# Substitutions in a minibinder against a YCII-related domain protein

A helical glutamine stood out in the binding site of this target, a YCII-related domain-containing protein from Alphaproteobacteria. The starting 74-residue minibinder surrounded it with nonpolar side chains and backbone hydrogen bonds. All structures and binding effects described here were predicted by computation, not measured in a laboratory.

Target sequence: MSEPKTSPRLEQPCFLVICRDGENSAQKRTQFLKGHLDHVEKNWEKYVTAGPVRIPGSEPLVGSVFLVLADTLNEAKALMEGDPYIASGMYETIEYLEFTNSVGRFIGGKIWESAEAVAERAAGGPTKLSKGEQ

Starting binder: SSRKINYEELAEITKGLDPESALFAIGVYAVLEGVDEEDFYEFAATLPPEERARLEELYEEFPAMGPARLRDLQ

Here is the predicted structure of the unmutated complex.
């Protein structure tokens, strides 16, 4: 019987990408949502986590934050610039920071599915981007 | 009270998109803006049959996900 191992740590290089919404971001978030979800779904293994952000207690979104796997800044930029949210100019500022993944818990899957997958999820199916499921 | 479709906004959110992406954006708009159900279906009826069917499918599936969860995807 093998001995239990400590949980593996994510040791791959990471970039923290901090995006702050510009003017009319709500319109562009609606306009480009499908392309954004398609891009993130296609490249899901490159994302440690990502999501929109708000000022606490405030409803409007003010930005998005991405933690992505990339060996170099150029690789991180190439991944991000394929996202219509970046490509459309929706974000006023985009900061790339090298990130040391010192501690964390897993964040499984994604919170959305394609329109076709919605009925399957309502029946209890797994999300398509859950780690280790396809 | 319910909202009617704002066609200037609709034109902006669909600008430059392929047909499937445009229908997706319209479905999101209708749910998040709280578009009146009757007004939505009247708009959908103006589309070619295939596009109408797809848009109605999206509109009916997005509320099953829940507006809050749809908002969090943005």
């Amino acid at each position: 019987m093998s001995e239990p191992k400590t949980s593996p740590r994510l040791e791959q290089p990471c970039f923290l990408v901090i995006c702050r919404d510009g003017e009319n971001s709500a319109q562009k978030r609606t306009q480009f949502l499908k392309g954004h979800l398609d891009h993130v779904e296609k490249n899901w293994e490159k994302y440690v986590t990502a999501g929109p952000v708000r000022i606490p207690g405030s409803e409007p979104l003010v930005g998005s934050v991405f933690l992505v796997l990339a060996d170099t800044l150029n690789e991180a930029k190439a991944l991000m610039e394929g996202d219509p949210y970046i490509a459309s100019g929706m974000y006023e500022t985009i900061e790339y920071l090298e990130f040391t993944n010192s501690v964390g818990r897993f964040i499984g899957g994604k919170i959305w599915e394609s329109a076709e997958a919605v009925a399957e999820r309502a029946a209890g199916g797994p999300t398509k981007l859950s780690k280790g499921e396809q | 009270s319910s909202r009617k479709i704002n066609y200037e906004e609709l034109a902006e959110i669909t600008k430059g998109l392929d047909p499937e992406s445009a229908l997706f954006a319209i479905g999101v708009y209708a749910v998040l803006e709280g578009v009146d159900e009757e007004d939505f279906y009247e708009f959908a009826a103006t589309l070619p049959p295939e596009e109408r069917a797809r848009l109605e499918e999206l509109y009916e599936e997005f509320p099953a996900m829940g507006p809050a969860r749809l908002r969090d995807l943005q």

That glutamine, target Gln31, hydrogen-bonded to the backbone of binder Glu12 and Lys15 and lay against binder Ile13, Leu17 and Ala25. Each step below was compared with the parent, the best design up to that point.

## Step 1: Met65 to Gln and Gln74 to Ile

Changing binder Met65 to Gln and Gln74 to Ile was predicted to be neutral, so the parent stayed. The terminal glutamine had hydrogen-bonded to target Arg29, Thr30 and Tyr85, whereas isoleucine rested against target His36 and Phe66. The pose shifted, binder Leu73 left target Ile111 and Trp112, and position 65 lost a marginal contact. Gains and losses may have cancelled.

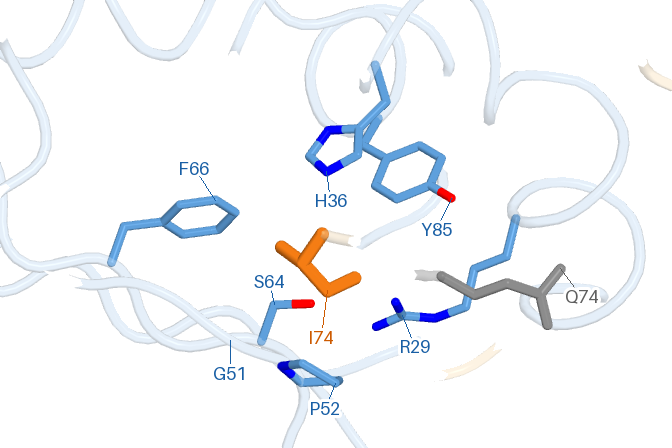
Gln74 to Ile, with the old binder overlaid on the new pose, the old side chain gray, the new one orange, and target residues including His36 and Phe66 blue. The close-ups each come from a single predicted structure, whose polar contacts are dashed; the discussion ignores those that don't recur across predictions.

## Step 2: Leu17 to Ser and Arg54 to Thr

Binder Leu17 to Ser with Arg54 to Thr was predicted to be deleterious and was discarded. Serine gave up leucine's packing against target Gln31 and Phe32, threonine lost the salt bridge to target Glu116, and the binder shifted. Either loss could have contributed.

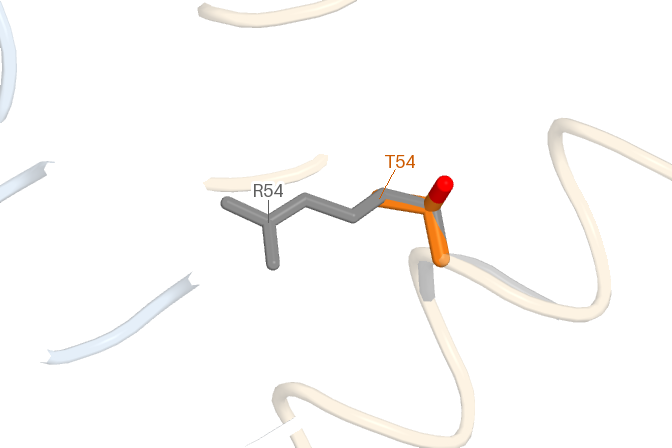
Binder Arg54 to Thr, with the old binder overlaid on the new pose.

## Step 3: Leu17 to Arg and Leu58 to Val

Together, binder Leu17 to Arg and Leu58 to Val were predicted to destabilize the complex greatly, and neither was kept. The binder could no longer be placed reliably. Leu58 had made no lasting target contact, so a charge in place of Leu17's nonpolar packing was a plausible cause, although valine might have disturbed the binder's fold.

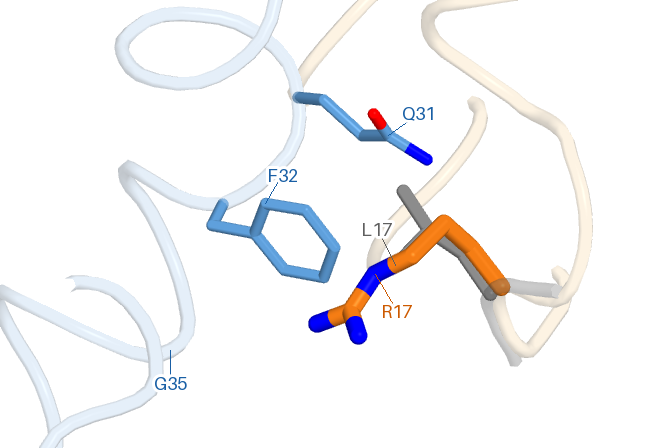
Leu17 to Arg beside target Gln31, Phe32 and Gly35.

## Step 4: Leu73 to Val

Shortening binder Leu73 to Val was neutral in the prediction and left the parent in place. Valine retained target Ile111 and exchanged Trp112 for Leu33, suggesting that this hydrophobic patch accepted alternative packing. Binder Gln74 lost its hydrogen bonds to target Thr30 and Tyr85 at no evident net cost.

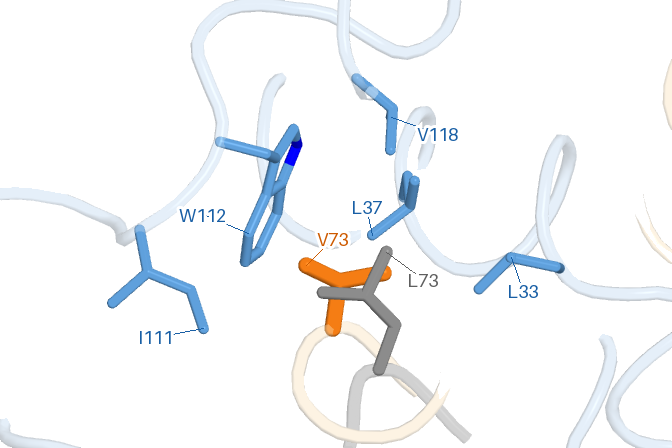
Leu73 to Val among target Leu33, Ile111 and Trp112.

## Step 5: Arg54 to His and Leu58 to Ile

Binder Arg54 to His and Leu58 to Ile were predicted to leave stability about unchanged and were not adopted. Histidine lost the salt bridge to target Glu116, while position 58 still lacked a steady contact. A new bridge from binder Glu61 to target Arg121 may have compensated.

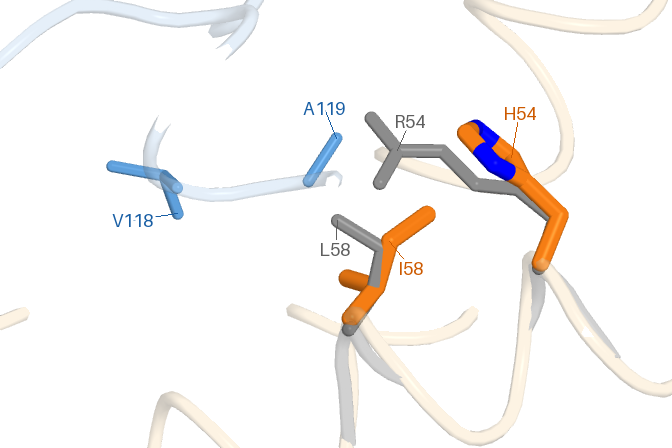
Binder Arg54 to His and Leu58 to Ile near target Val118 and Ala119, with the old binder overlaid on the new pose.

## Step 6: Phe24 to Asp

Replacing binder Phe24 with Asp was predicted to be strongly deleterious, and the parent was retained. The ring had lain against target Leu33 and Lys34, and without it no dependable pose emerged. Aspartate is short and costly to remove from water, so even beside a lysine it probably could not replace that broad nonpolar surface.

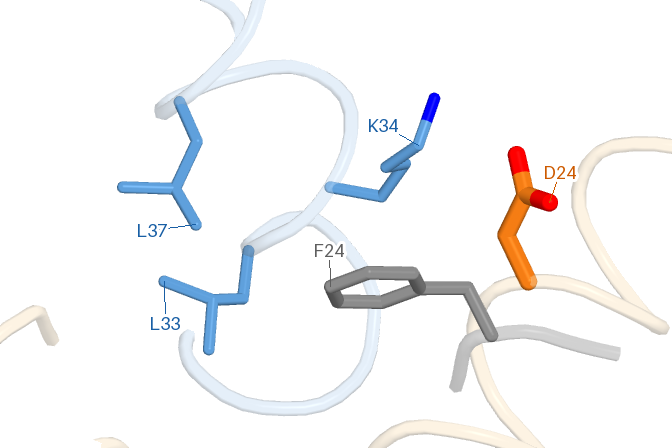
Phe24 to Asp beside target Leu33, Lys34 and Leu37.

## Step 7: Leu70 to Gln

Binder Leu70 to Gln was predicted to destabilize the complex and was dropped. Leucine had only grazed target Leu33, yet the variant's placement became uncertain. So faint a contact explained little; leucine may instead have supported the binder's last helix.

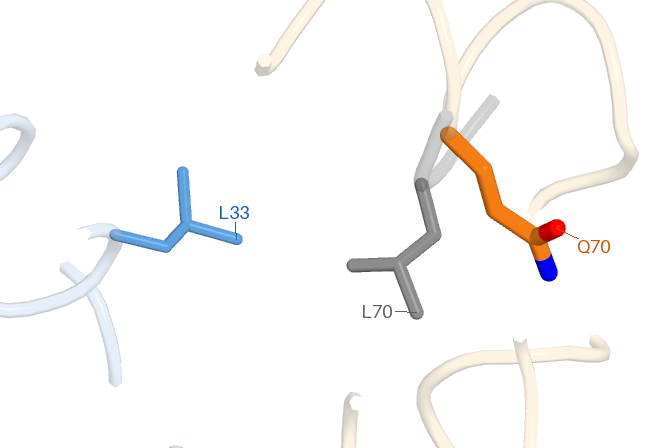
Leu70 to Gln near target Leu33.

## Step 8: Arg54 to Lys and Leu73 to Phe

The prediction for binder Arg54 to Lys with Leu73 to Phe was neutral, so the parent remained. Phenylalanine kept target Ile111 and Trp112 and also reached Val118. Lysine, despite its charge, did not preserve the bridge to target Glu116, and binder Gln74 lost its hydrogen bond to target Thr30. The extra packing may have offset these losses.

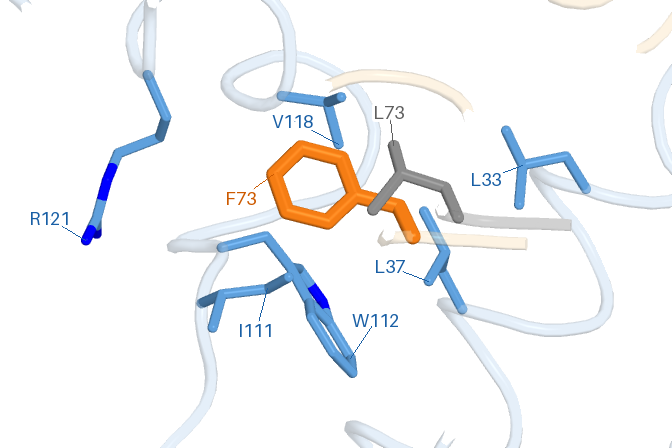
Leu73 to Phe among target Ile111, Trp112 and Val118.

## Step 9: Glu20 to Asp and Leu70 to His

Pairing binder Glu20 to Asp with Leu70 to His was predicted to be deleterious, and both were set aside. The shorter aspartate scarcely reached target Lys34, against which glutamate had packed, and histidine found no steady partner. As the pose shifted, binder Leu73 left target Ile111 and Trp112. This fitted a need for nonpolar character at position 70, without isolating it.

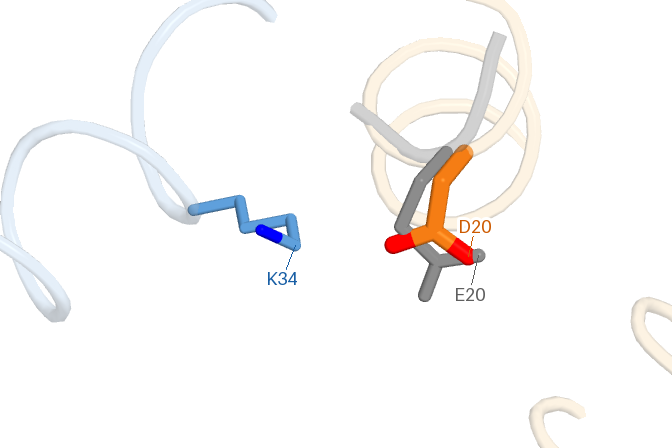
Glu20 to Asp beside target Lys34.

## Step 10: Lys15 to Pro

Binder Lys15 to Pro had a destabilizing predicted effect and was not kept. Position 15 retained its backbone hydrogen bond to target Gln31, but binder Glu12 lost its own. Binder Leu73 also moved from target Ile111 and Trp112 to Leu37. Proline restricts backbone geometry and may have shifted the pose by reshaping the loop.

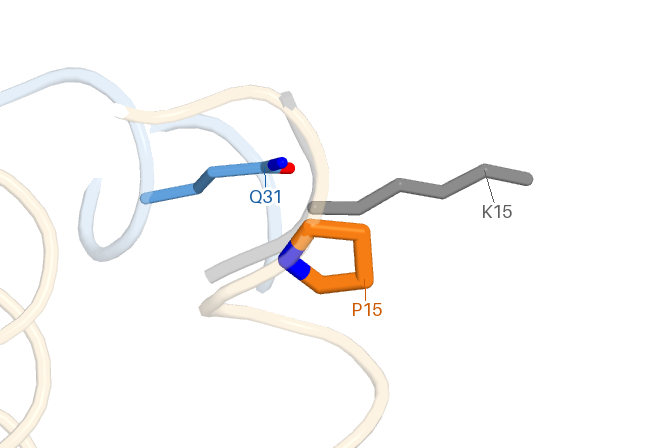
Lys15 to Pro beside target Gln31.

## Step 11: Ile13 to Phe and Thr14 to Gly

Changing binder Ile13 to Phe and Thr14 to Gly was predicted to be deleterious, leaving the parent unchanged. The ring extended isoleucine's packing from target Gln31 to Gln27 and Thr30, but backbone hydrogen bonds from binder Lys15 to target Gln31 and binder Gln74 to target Tyr85 disappeared. The ring may have crowded the site, or glycine may have loosened the first helix.

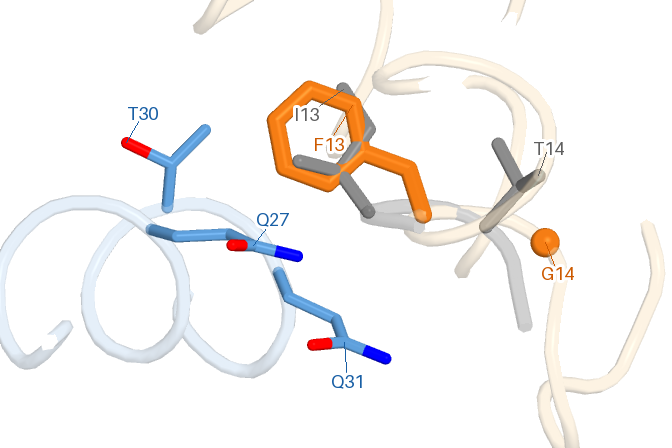
Ile13 to Phe and Thr14 to Gly near target Gln27, Thr30 and Gln31.

## Step 12: Arg71 to Gln

Binder Arg71 to Gln was predicted to be neutral and was not carried forward. The salt bridge to target Glu59 gave way to glancing contacts with target Arg54, Glu59 and Leu61. The bridge apparently contributed little, as often happens when water competes for both charges.

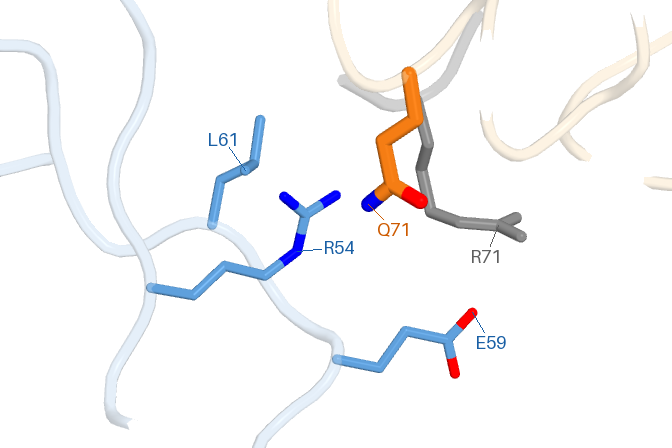
Arg71 to Gln near target Arg54, Glu59 and Leu61.

## Step 13: Ser1 to Gly and Gln74 to Met

Binder Ser1 to Gly with Gln74 to Met was predicted to be beneficial, and this variant became the parent. Where glutamine had packed against target Arg29 and Leu33, methionine met target His36, Ala50, Gly51 and Pro52, with backbone hydrogen bonds to His36 and Tyr85. The shifted pose cost binder Leu73 its packing on target Ile111 and Trp112. Position 1 had no lasting contact either way, making methionine's flexible, nonpolar chain the likelier contributor, though the substitutions were not separated.

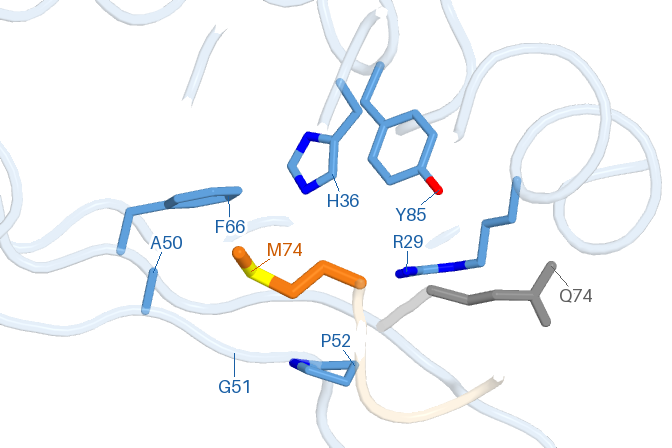
Gln74 to Met among target His36, Ala50, Gly51, Pro52 and Tyr85.

## Step 14: Met74 to Leu

Exchanging binder Met74 for Leu was predicted to destabilize the complex, so methionine stayed. Leucine settled against target Arg29, Leu33 and Leu61, giving up the packing around target His36 and the backbone hydrogen bonds. Hydrophobicity alone seemed insufficient, and methionine's longer, unbranched shape may have fitted better.

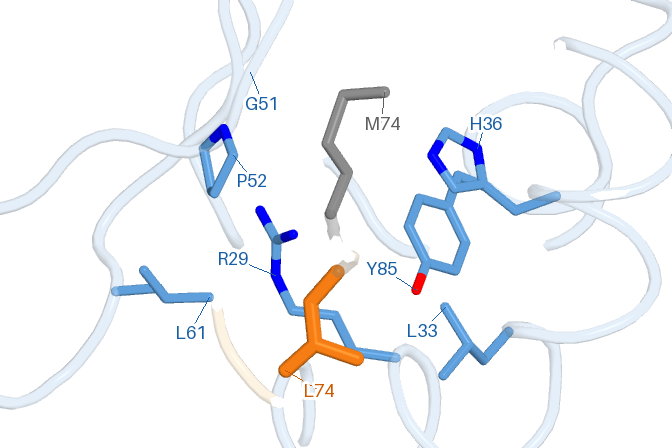
Met74 to Leu among target Arg29, Leu33, His36 and Leu61.

## Step 15: Leu17 to Pro

Binder Leu17 to Pro was predicted to be deleterious and was discarded. Proline lost the packing against target Gln31 and Phe32, which a new contact between binder Ala25 and target Thr30 apparently did not replace. This single substitution strengthened the inference from steps 2 and 3 that leucine's nonpolar bulk mattered here.

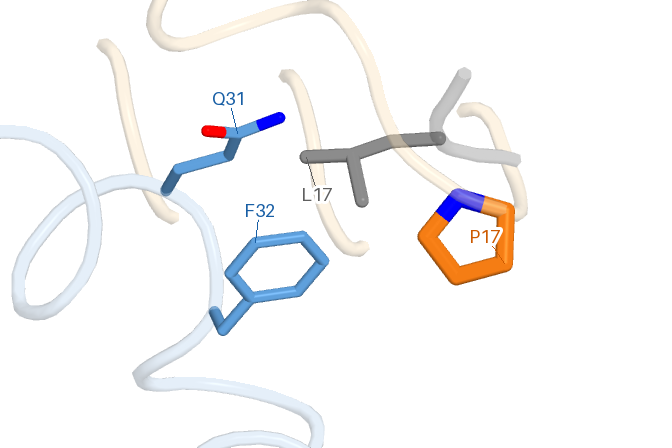
Leu17 to Pro beside target Gln31 and Phe32.

## Step 16: Pro63 to Lys

Binder Pro63 to Lys was predicted to stabilize the complex greatly and was kept. Neither residue contacted the target steadily, but binder Leu73 regained target Ile111 and Trp112, and binder Ile13 reached target Gln27. The effect was probably indirect: proline interrupts helical hydrogen bonding, so lysine may have let the fourth helix position its neighbours better.

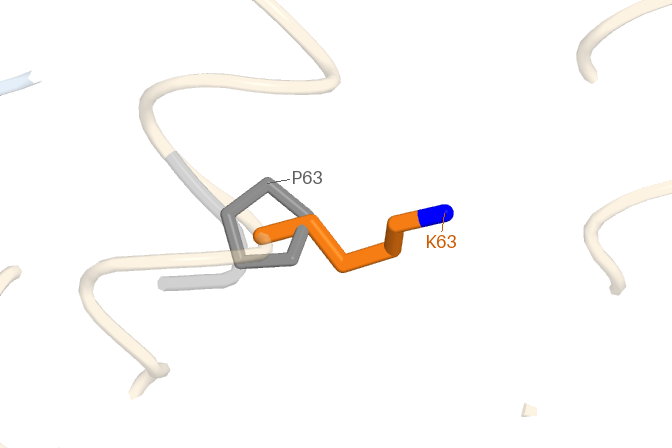
Pro63 to Lys, with the old binder overlaid on the new pose.

## The resulting design

The best design carried Ser1 to Gly, Pro63 to Lys and Gln74 to Met. It was predicted to form a far more stable complex than the starting binder, and its interface was modelled with confidence.

Final binder: GSRKINYEELAEITKGLDPESALFAIGVYAVLEGVDEEDFYEFAATLPPEERARLEELYEEFKAMGPARLRDLM

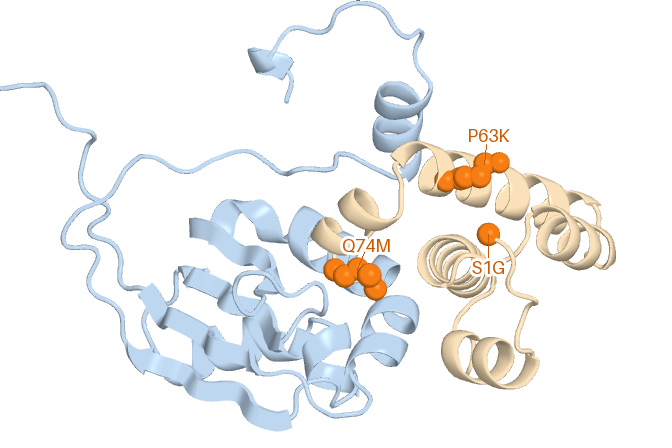
The whole final complex, with the target pale blue, the binder pale orange and side chains that differ from the start as orange spheres.

## What this target wants from a binder

The predictions favored a close fit around target Gln31, built from the backbone of binder Glu12 and Lys15 and the nonpolar side chains of binder Ile13, Leu17 and Ala25. Beside these, binder Phe24 and Val28 covered target Leu33. Leucine at 17 and the aromatic ring at 24 had the clearest support, while positions 25 and 28 were never varied.

At the binder's far end, position 73 tolerated hydrophobic residues of different sizes near target Ile111. Position 74 favored methionine over leucine, although its placement varied: in the final model it lay against target Arg29, Thr30 and Leu33 rather than His36. Binder Arg71 and Asp72 formed salt bridges with target Glu59 and Arg54, respectively, the former apparently dispensable and the latter untested.

Away from the main contacts, the predictions favored leucine at binder position 70 and a helix-compatible residue such as lysine at 63. They argued against proline at 15, 17 or 63, and against the polar or charged replacements tried at 17, 24 and 70.